User: My target is a DUF2829 domain-containing protein from Alphaproteobacteria: MGMGRKGEDGDTASEDQTVVGPATFGLDFGDALRALKRGERVCRAGWNGKSMWLAKTPGSIVPATAASRTGALLAYVEAESVEEVRILPHIDMRAADGSLVIGWLASQTDMLAEDWMIVPADAA

My starting nanobody is: QLQLVESGGGLVQAGGSLRLSCTASGSVEAQGWFRQGPGKEREFVAYIRLRGGSTYYADSVKGRFTISRDNAKNTLYLQMNSLKSEDTAVYYCAARDYFNPNYQVWGKGTRVTVSS

A model of the two together, with the target as the first chain:
Amino acid sequence: MGMGRKGEDGDTASEDQTVVGPATFGLDFGDALRALKRGERVCRAGWNGKSMWLAKTPGSIVPATAASRTGALLAYVEAESVEEVRILPHIDMRAADGSLVIGWLASQTDMLAEDWMIVPADAA
Amino acid sequence: QLQLVESGGGLVQAGGSLRLSCTASGSVEAQGWFRQGPGKEREFVAYIRLRGGSTYYADSVKGRFTISRDNAKNTLYLQMNSLKSEDTAVYYCAARDYFNPNYQVWGKGTRVTVSS
């Protein structure tokens, strides 16, 4: 079997030269959710390079003493008189301006979109 | 196994044009182009979903590149106009398999060099 033909090395390297793996582009929201559950970051192609992406944050148990003075966690601790707070898993967004939004809310447009993509790990 | 063959890369002066082609050996759900420049990470360029024909572009190429597909030839094209030195990269075709759309296949790439 010959290597190095006209049309360059890409055409003649090996019959098994392709990389096969899970889909990373043109995804629907179900696929994006599965990717999030695997620990991957996702974005929409239509977000147009604004460095916006989503990631899942695992749930946690935090001590009541870690509550901030004015946050919702403090209000909960005071209202419930607990020593620990269980925080459920949630999806968070790196917003276009670089801020992190805790608790991303999917619009119906997001849920019905078919332009979801996986953000490569090397981008981090 | 689905295979992708890219062609059309080459050396071109800034401001010039090239057209890349990517022929798939079987049915695809979506097909697109990614690129990796020297010392850079691979980045999204453009893709098309076959159902509905929707196209998507990275901001860096919008207005200069046009993605299209000839469904009869099972071939994806990328028309690259107004090329800049920062477009220098190996361009990789990627496709989602129609019968196993959770699978993605990459081509071996075609090199584009834009000289100033």

How does it sit on the target?

Model: All structures and binding outcomes here are computed predictions, not measurements. Numbering is sequential along each chain.

Binder Asn102, Gln104 and Trp106 pair backbone to backbone with target Ala23, Gly21 and Val19. The binder's Ala30, Phe34, Tyr47, Ala94, Arg96 and Gln104 surround target Phe25, while its Arg49 and Arg51 form salt bridges with target Glu114. This design is our first reference, the running best against which each mutant is compared.

User: What does P101R do?

Model: It is predicted to be beneficial and joins the reference. Proline only grazes target Ala23, whereas arginine forms salt bridges with target Asp28 and Asp31. Matching this acidic patch probably helps, although binder Arg96 gives up its own bridge to Asp31.

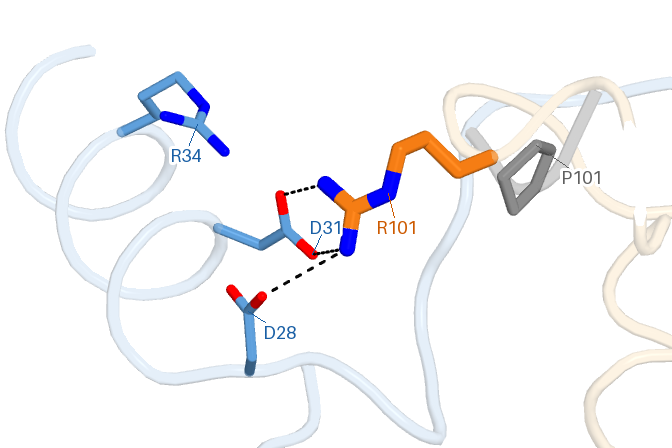
P101R near target Asp28, Asp31 and Arg34, with the old side chain gray, the new one orange and target residues blue. The close-ups each come from a single predicted structure, whose polar contacts are dashed; the discussion ignores those that don't recur across predictions.

User: And Y56K/R101N?

Model: The modelled interaction gets weaker. Lys56 keeps tyrosine's packing and adds a salt bridge to target Asp115, but neutral Asn101 loses the bridges to target Asp28 and Asp31. Neither mutation's effect is isolated.

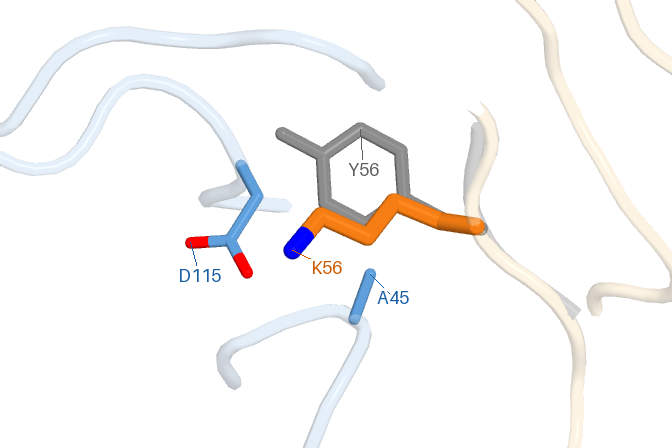
Y56K with target Ala45 and Asp115.

User: What about Y103T?

Model: It is predicted to be neutral, so Tyr103 stays. Tyrosine rests against target Val20, which the smaller threonine only brushes, suggesting that this packing matters little.

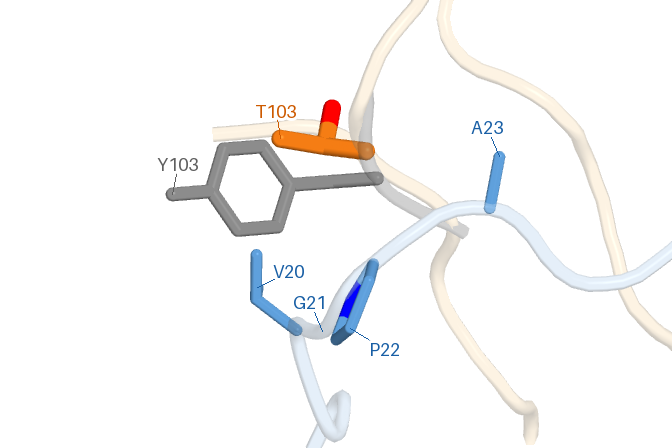
Y103T with target Val20 through Ala23.

User: How does Q104D fare?

Model: This mutant is expected to be a weaker binder. The shorter aspartate keeps hydrogen bonds to the backbone of target Gly21 and Thr24 but loses the bond to Thr24's side chain. Binder Arg96 also loses its packing against target Phe25 and its bond to Gly26, which may add to the cost.

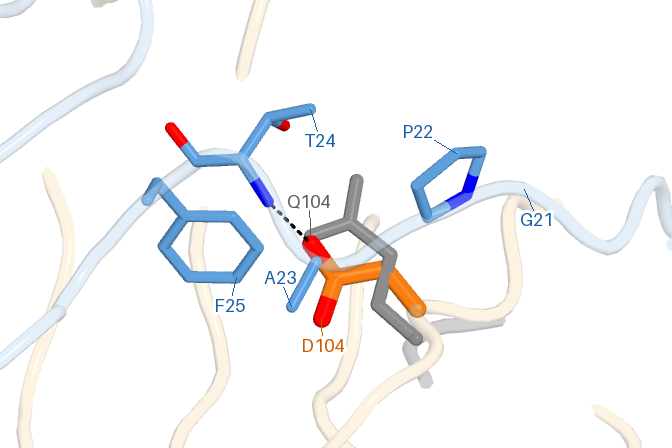
Q104D with target Gly21 through Phe25.

User: What happens with G32N?

Model: It is predicted to be strongly deleterious. Glycine hardly meets target Phe25; asparagine presses against it, and binder Phe34 loses contact with target Phe25 and Met117. Glycine probably leaves room for the target ring to settle.

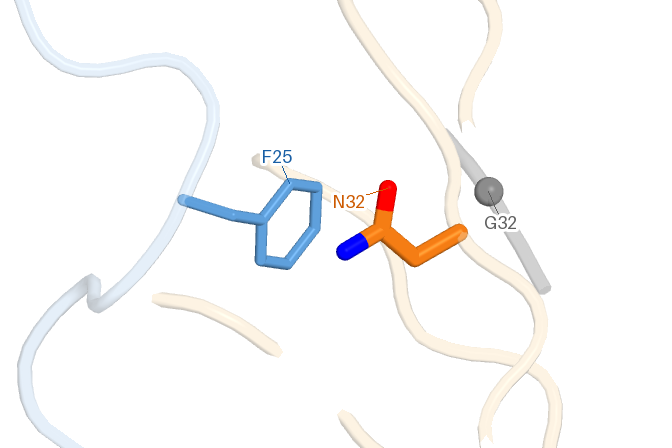
G32N with target Phe25.

User: And N102I/Q104I?

Model: The modelled interaction gets much weaker. Isoleucine cannot reproduce Gln104's side-chain hydrogen bonding to target Thr24, but the mutant cannot be placed reliably on the target, so no contacts explain the result.

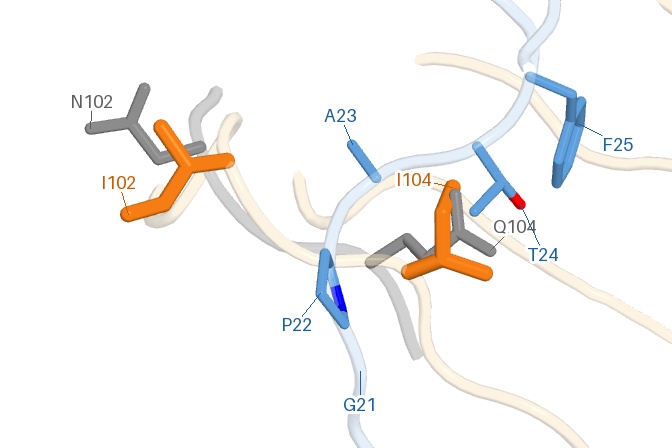
N102I/Q104I with target Gly21 through Phe25.

User: What about N102K/Q104V?

Model: This pair is predicted to be very harmful. Backbone pairing survives at both positions, but Val104 makes no hydrogen bond to target Thr24, and binder Arg101 loses its bridge to target Asp28. Lost polar contacts are a plausible cause, though the mutations cannot be separated.

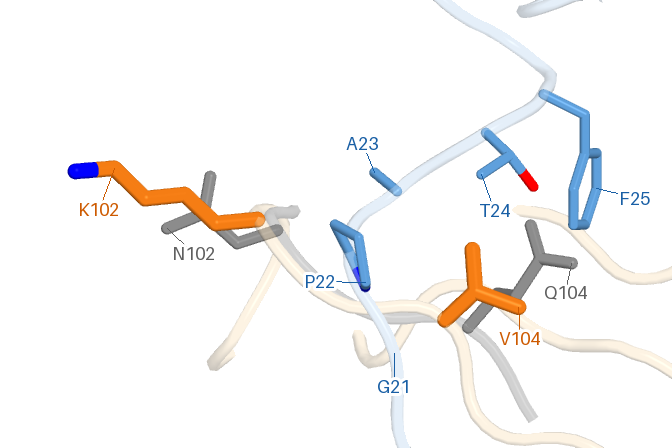
N102K/Q104V with target Gly21 through Phe25.

User: What does G32M do?

Model: A weaker binder is expected. Methionine leans on target Phe25, the nanobody shifts, and its Phe34 again parts from target Phe25 and Met117. Polar and hydrophobic replacements both disturb this packing, which points to crowding.

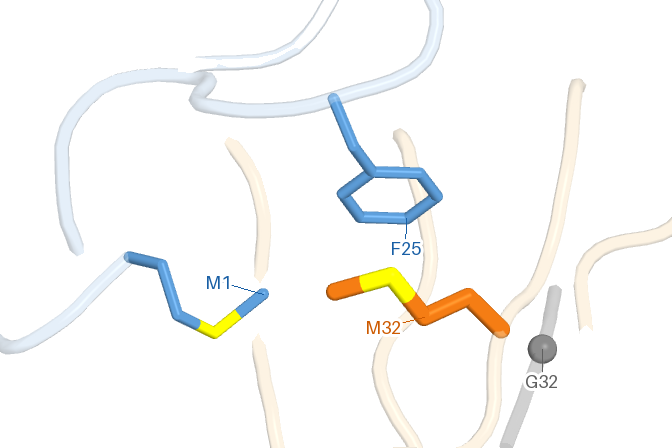
G32M with target Met1 and Phe25.

User: How about Y47F?

Model: It is predicted to be helpful and is carried forward. The ring keeps its contacts with target Phe25, Gly26 and Asp115 and adds Ala45 and Met117. Without the hydroxyl, it may fit this largely nonpolar surface more closely.

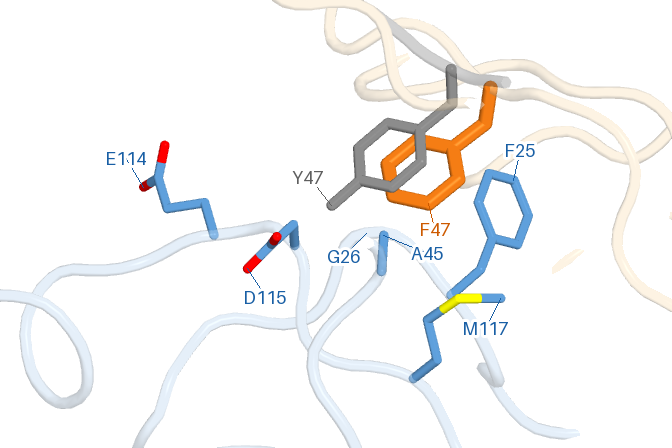
Y47F with target Phe25, Gly26, Ala45, Asp115 and Met117.

User: And A30V/Q104D?

Model: The modelled interaction gets stronger, and both mutations enter the reference. Val30, like alanine, touches target Phe25, while Asp104 again gives up the bond to target Thr24's side chain. Valine may fill the space beside the ring better, since Q104D alone is unfavorable. However, that comparison predates Y47F, and A30V is never tested alone.

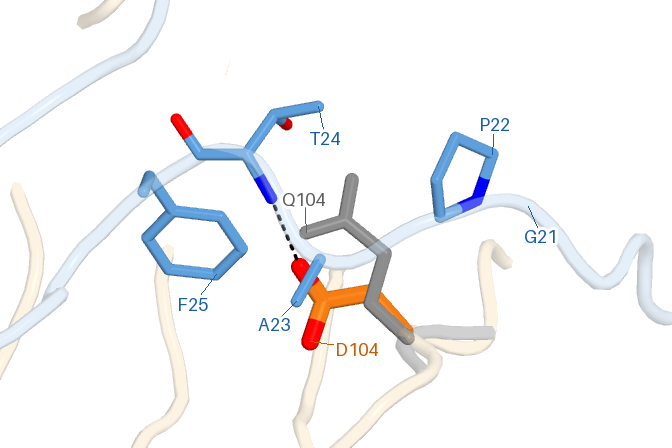
Q104D with target Gly21 through Phe25.

User: What happens with D104F?

Model: This mutant is expected to be a far weaker binder. Phenylalanine adds contact with target Pro22 but cannot hydrogen-bond to the Thr24 backbone, and binder Arg96 loses its bonds to the backbone of target Phe25 and Gly26. Extra packing apparently cannot replace this polar network.

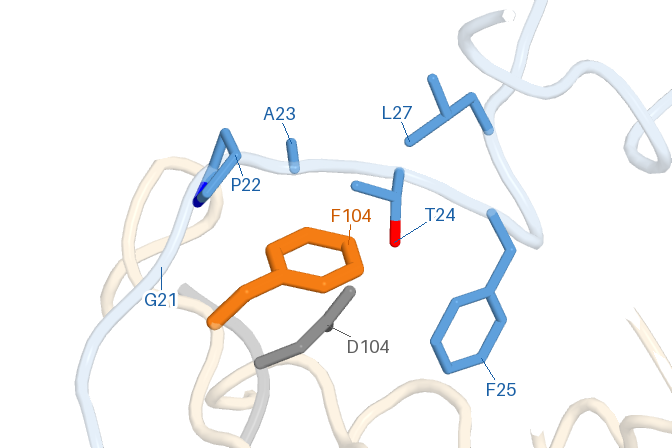
D104F with target Gly21 through Phe25, and Leu27.

User: What about G32A/R49P?

Model: It is predicted to be highly deleterious. Pro49 loses arginine's salt bridge to target Glu114 and hydrogen bond to Gly26, while Ala32 puts a methyl group against target Phe25. Lost anchoring, crowding or both could be responsible.

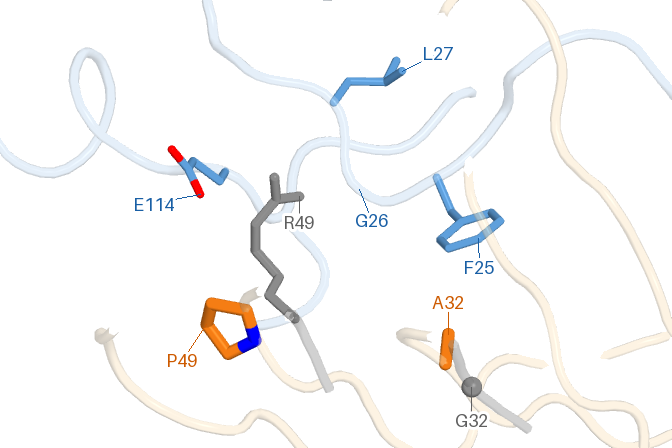
G32A/R49P with target Phe25, Gly26, Leu27 and Glu114.

User: How does F47V fare?

Model: The modelled interaction weakens. Valine still meets target Phe25 but loses Gly26, Ala45 and Asp115, so it seems too small to span the surface that the ring covers.

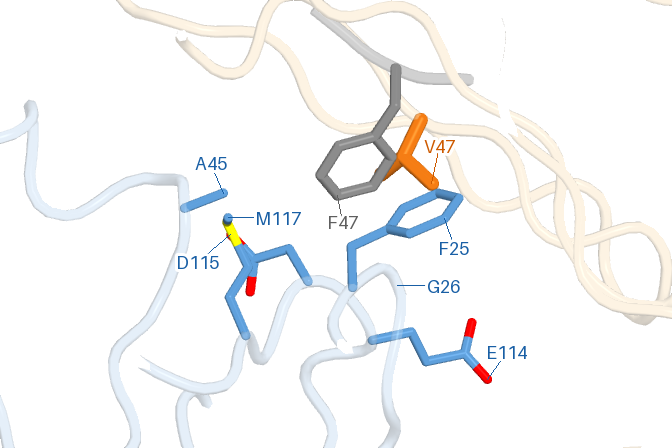
F47V with target Phe25, Gly26, Ala45 and Asp115.

User: And R49Y?

Model: It is predicted to be harmful. Tyrosine hydrogen-bonds to the backbone of target Gly26 and Glu114 but cannot form arginine's salt bridge with Glu114, suggesting that the charge matters.

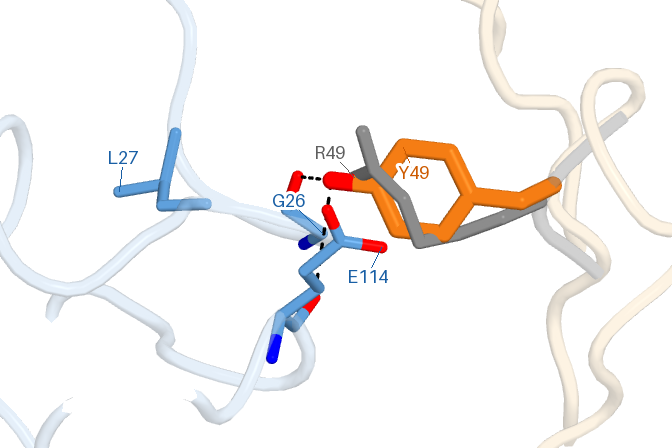
R49Y with target Gly26, Leu27 and Glu114.

User: What does N102D do?

Model: It is predicted to be harmless, with no clear gain, so Asn102 stays. Either residue bonds to target Ala23 through its backbone, which probably explains the tolerance.

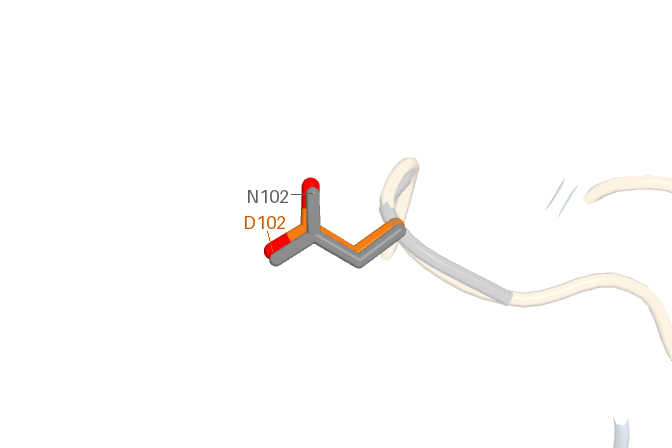
N102D, with no target residue close enough to draw.

User: What about R101P/D104V?

Model: A much weaker binder is expected. In the current reference, Arg101 only skims target Ala23, as proline does. Val104 loses the bond to target Thr24's backbone, and binder Arg96 loses its bond to target Phe25. This resembles the other hydrophobic replacements at 104, though proline may contribute.

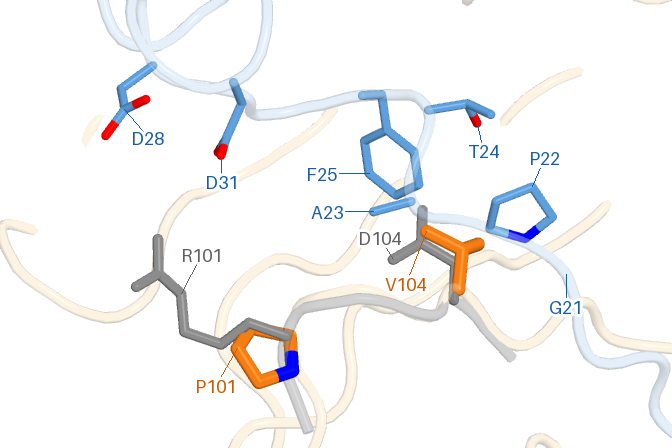
R101P/D104V with target Gly21 through Phe25, Asp28 and Asp31.

User: And R49K?

Model: The modelled interaction is about the same, and the reference keeps Arg49. Lysine preserves the salt bridge to target Glu114 and the bond to Gly26, so either long, positive side chain appears to serve.

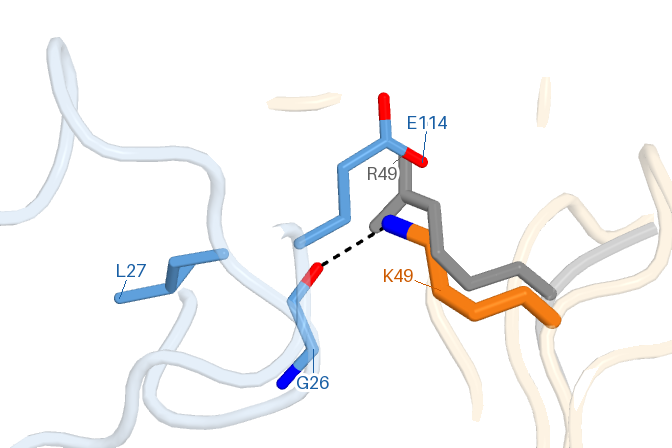
R49K with target Gly26, Leu27 and Glu114.

User: Which design is best overall, and what does this target want?

Model: The best carries A30V/Y47F/P101R/Q104D and is expected to be a far stronger binder than the start: QLQLVESGGGLVQAGGSLRLSCTASGSVEVQGWFRQGPGKEREFVAFIRLRGGSTYYADSVKGRFTISRDNAKNTLYLQMNSLKSEDTAVYYCAARDYFNRNYDVWGKGTRVTVSS

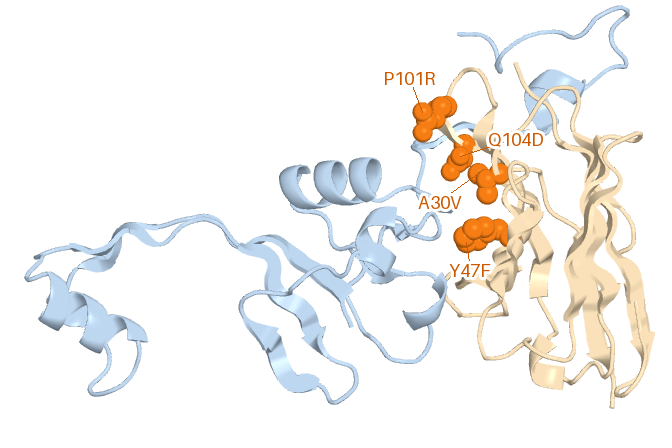
The final complex, with the target pale blue, the binder pale orange and side chains that differ from the start as orange spheres.

The predictions favor a largely hydrophobic pocket around target Phe25, built from binder Val30, Phe34, Phe47 and Ala94, with Gly32 leaving room. They also favor arginine or lysine at binder position 49, facing target Glu114. Binder Arg101 is favored when introduced, although its salt bridges do not persist in the final complex.

Binder positions 102, 104 and 106 pair with the target backbone. Aspartate at 102 and threonine at 103 are tolerated, but 104 appears to need a polar side chain that bonds to target Thr24: glutamine, or aspartate in the company of Val30 and Phe47. Nearby, binder Arg96 holds the backbone of target Phe25 and Gly26.

The predictions disfavor added bulk at binder position 32, a small replacement for the ring at 47, loss of positive charge at 49, and hydrophobic residues at 104.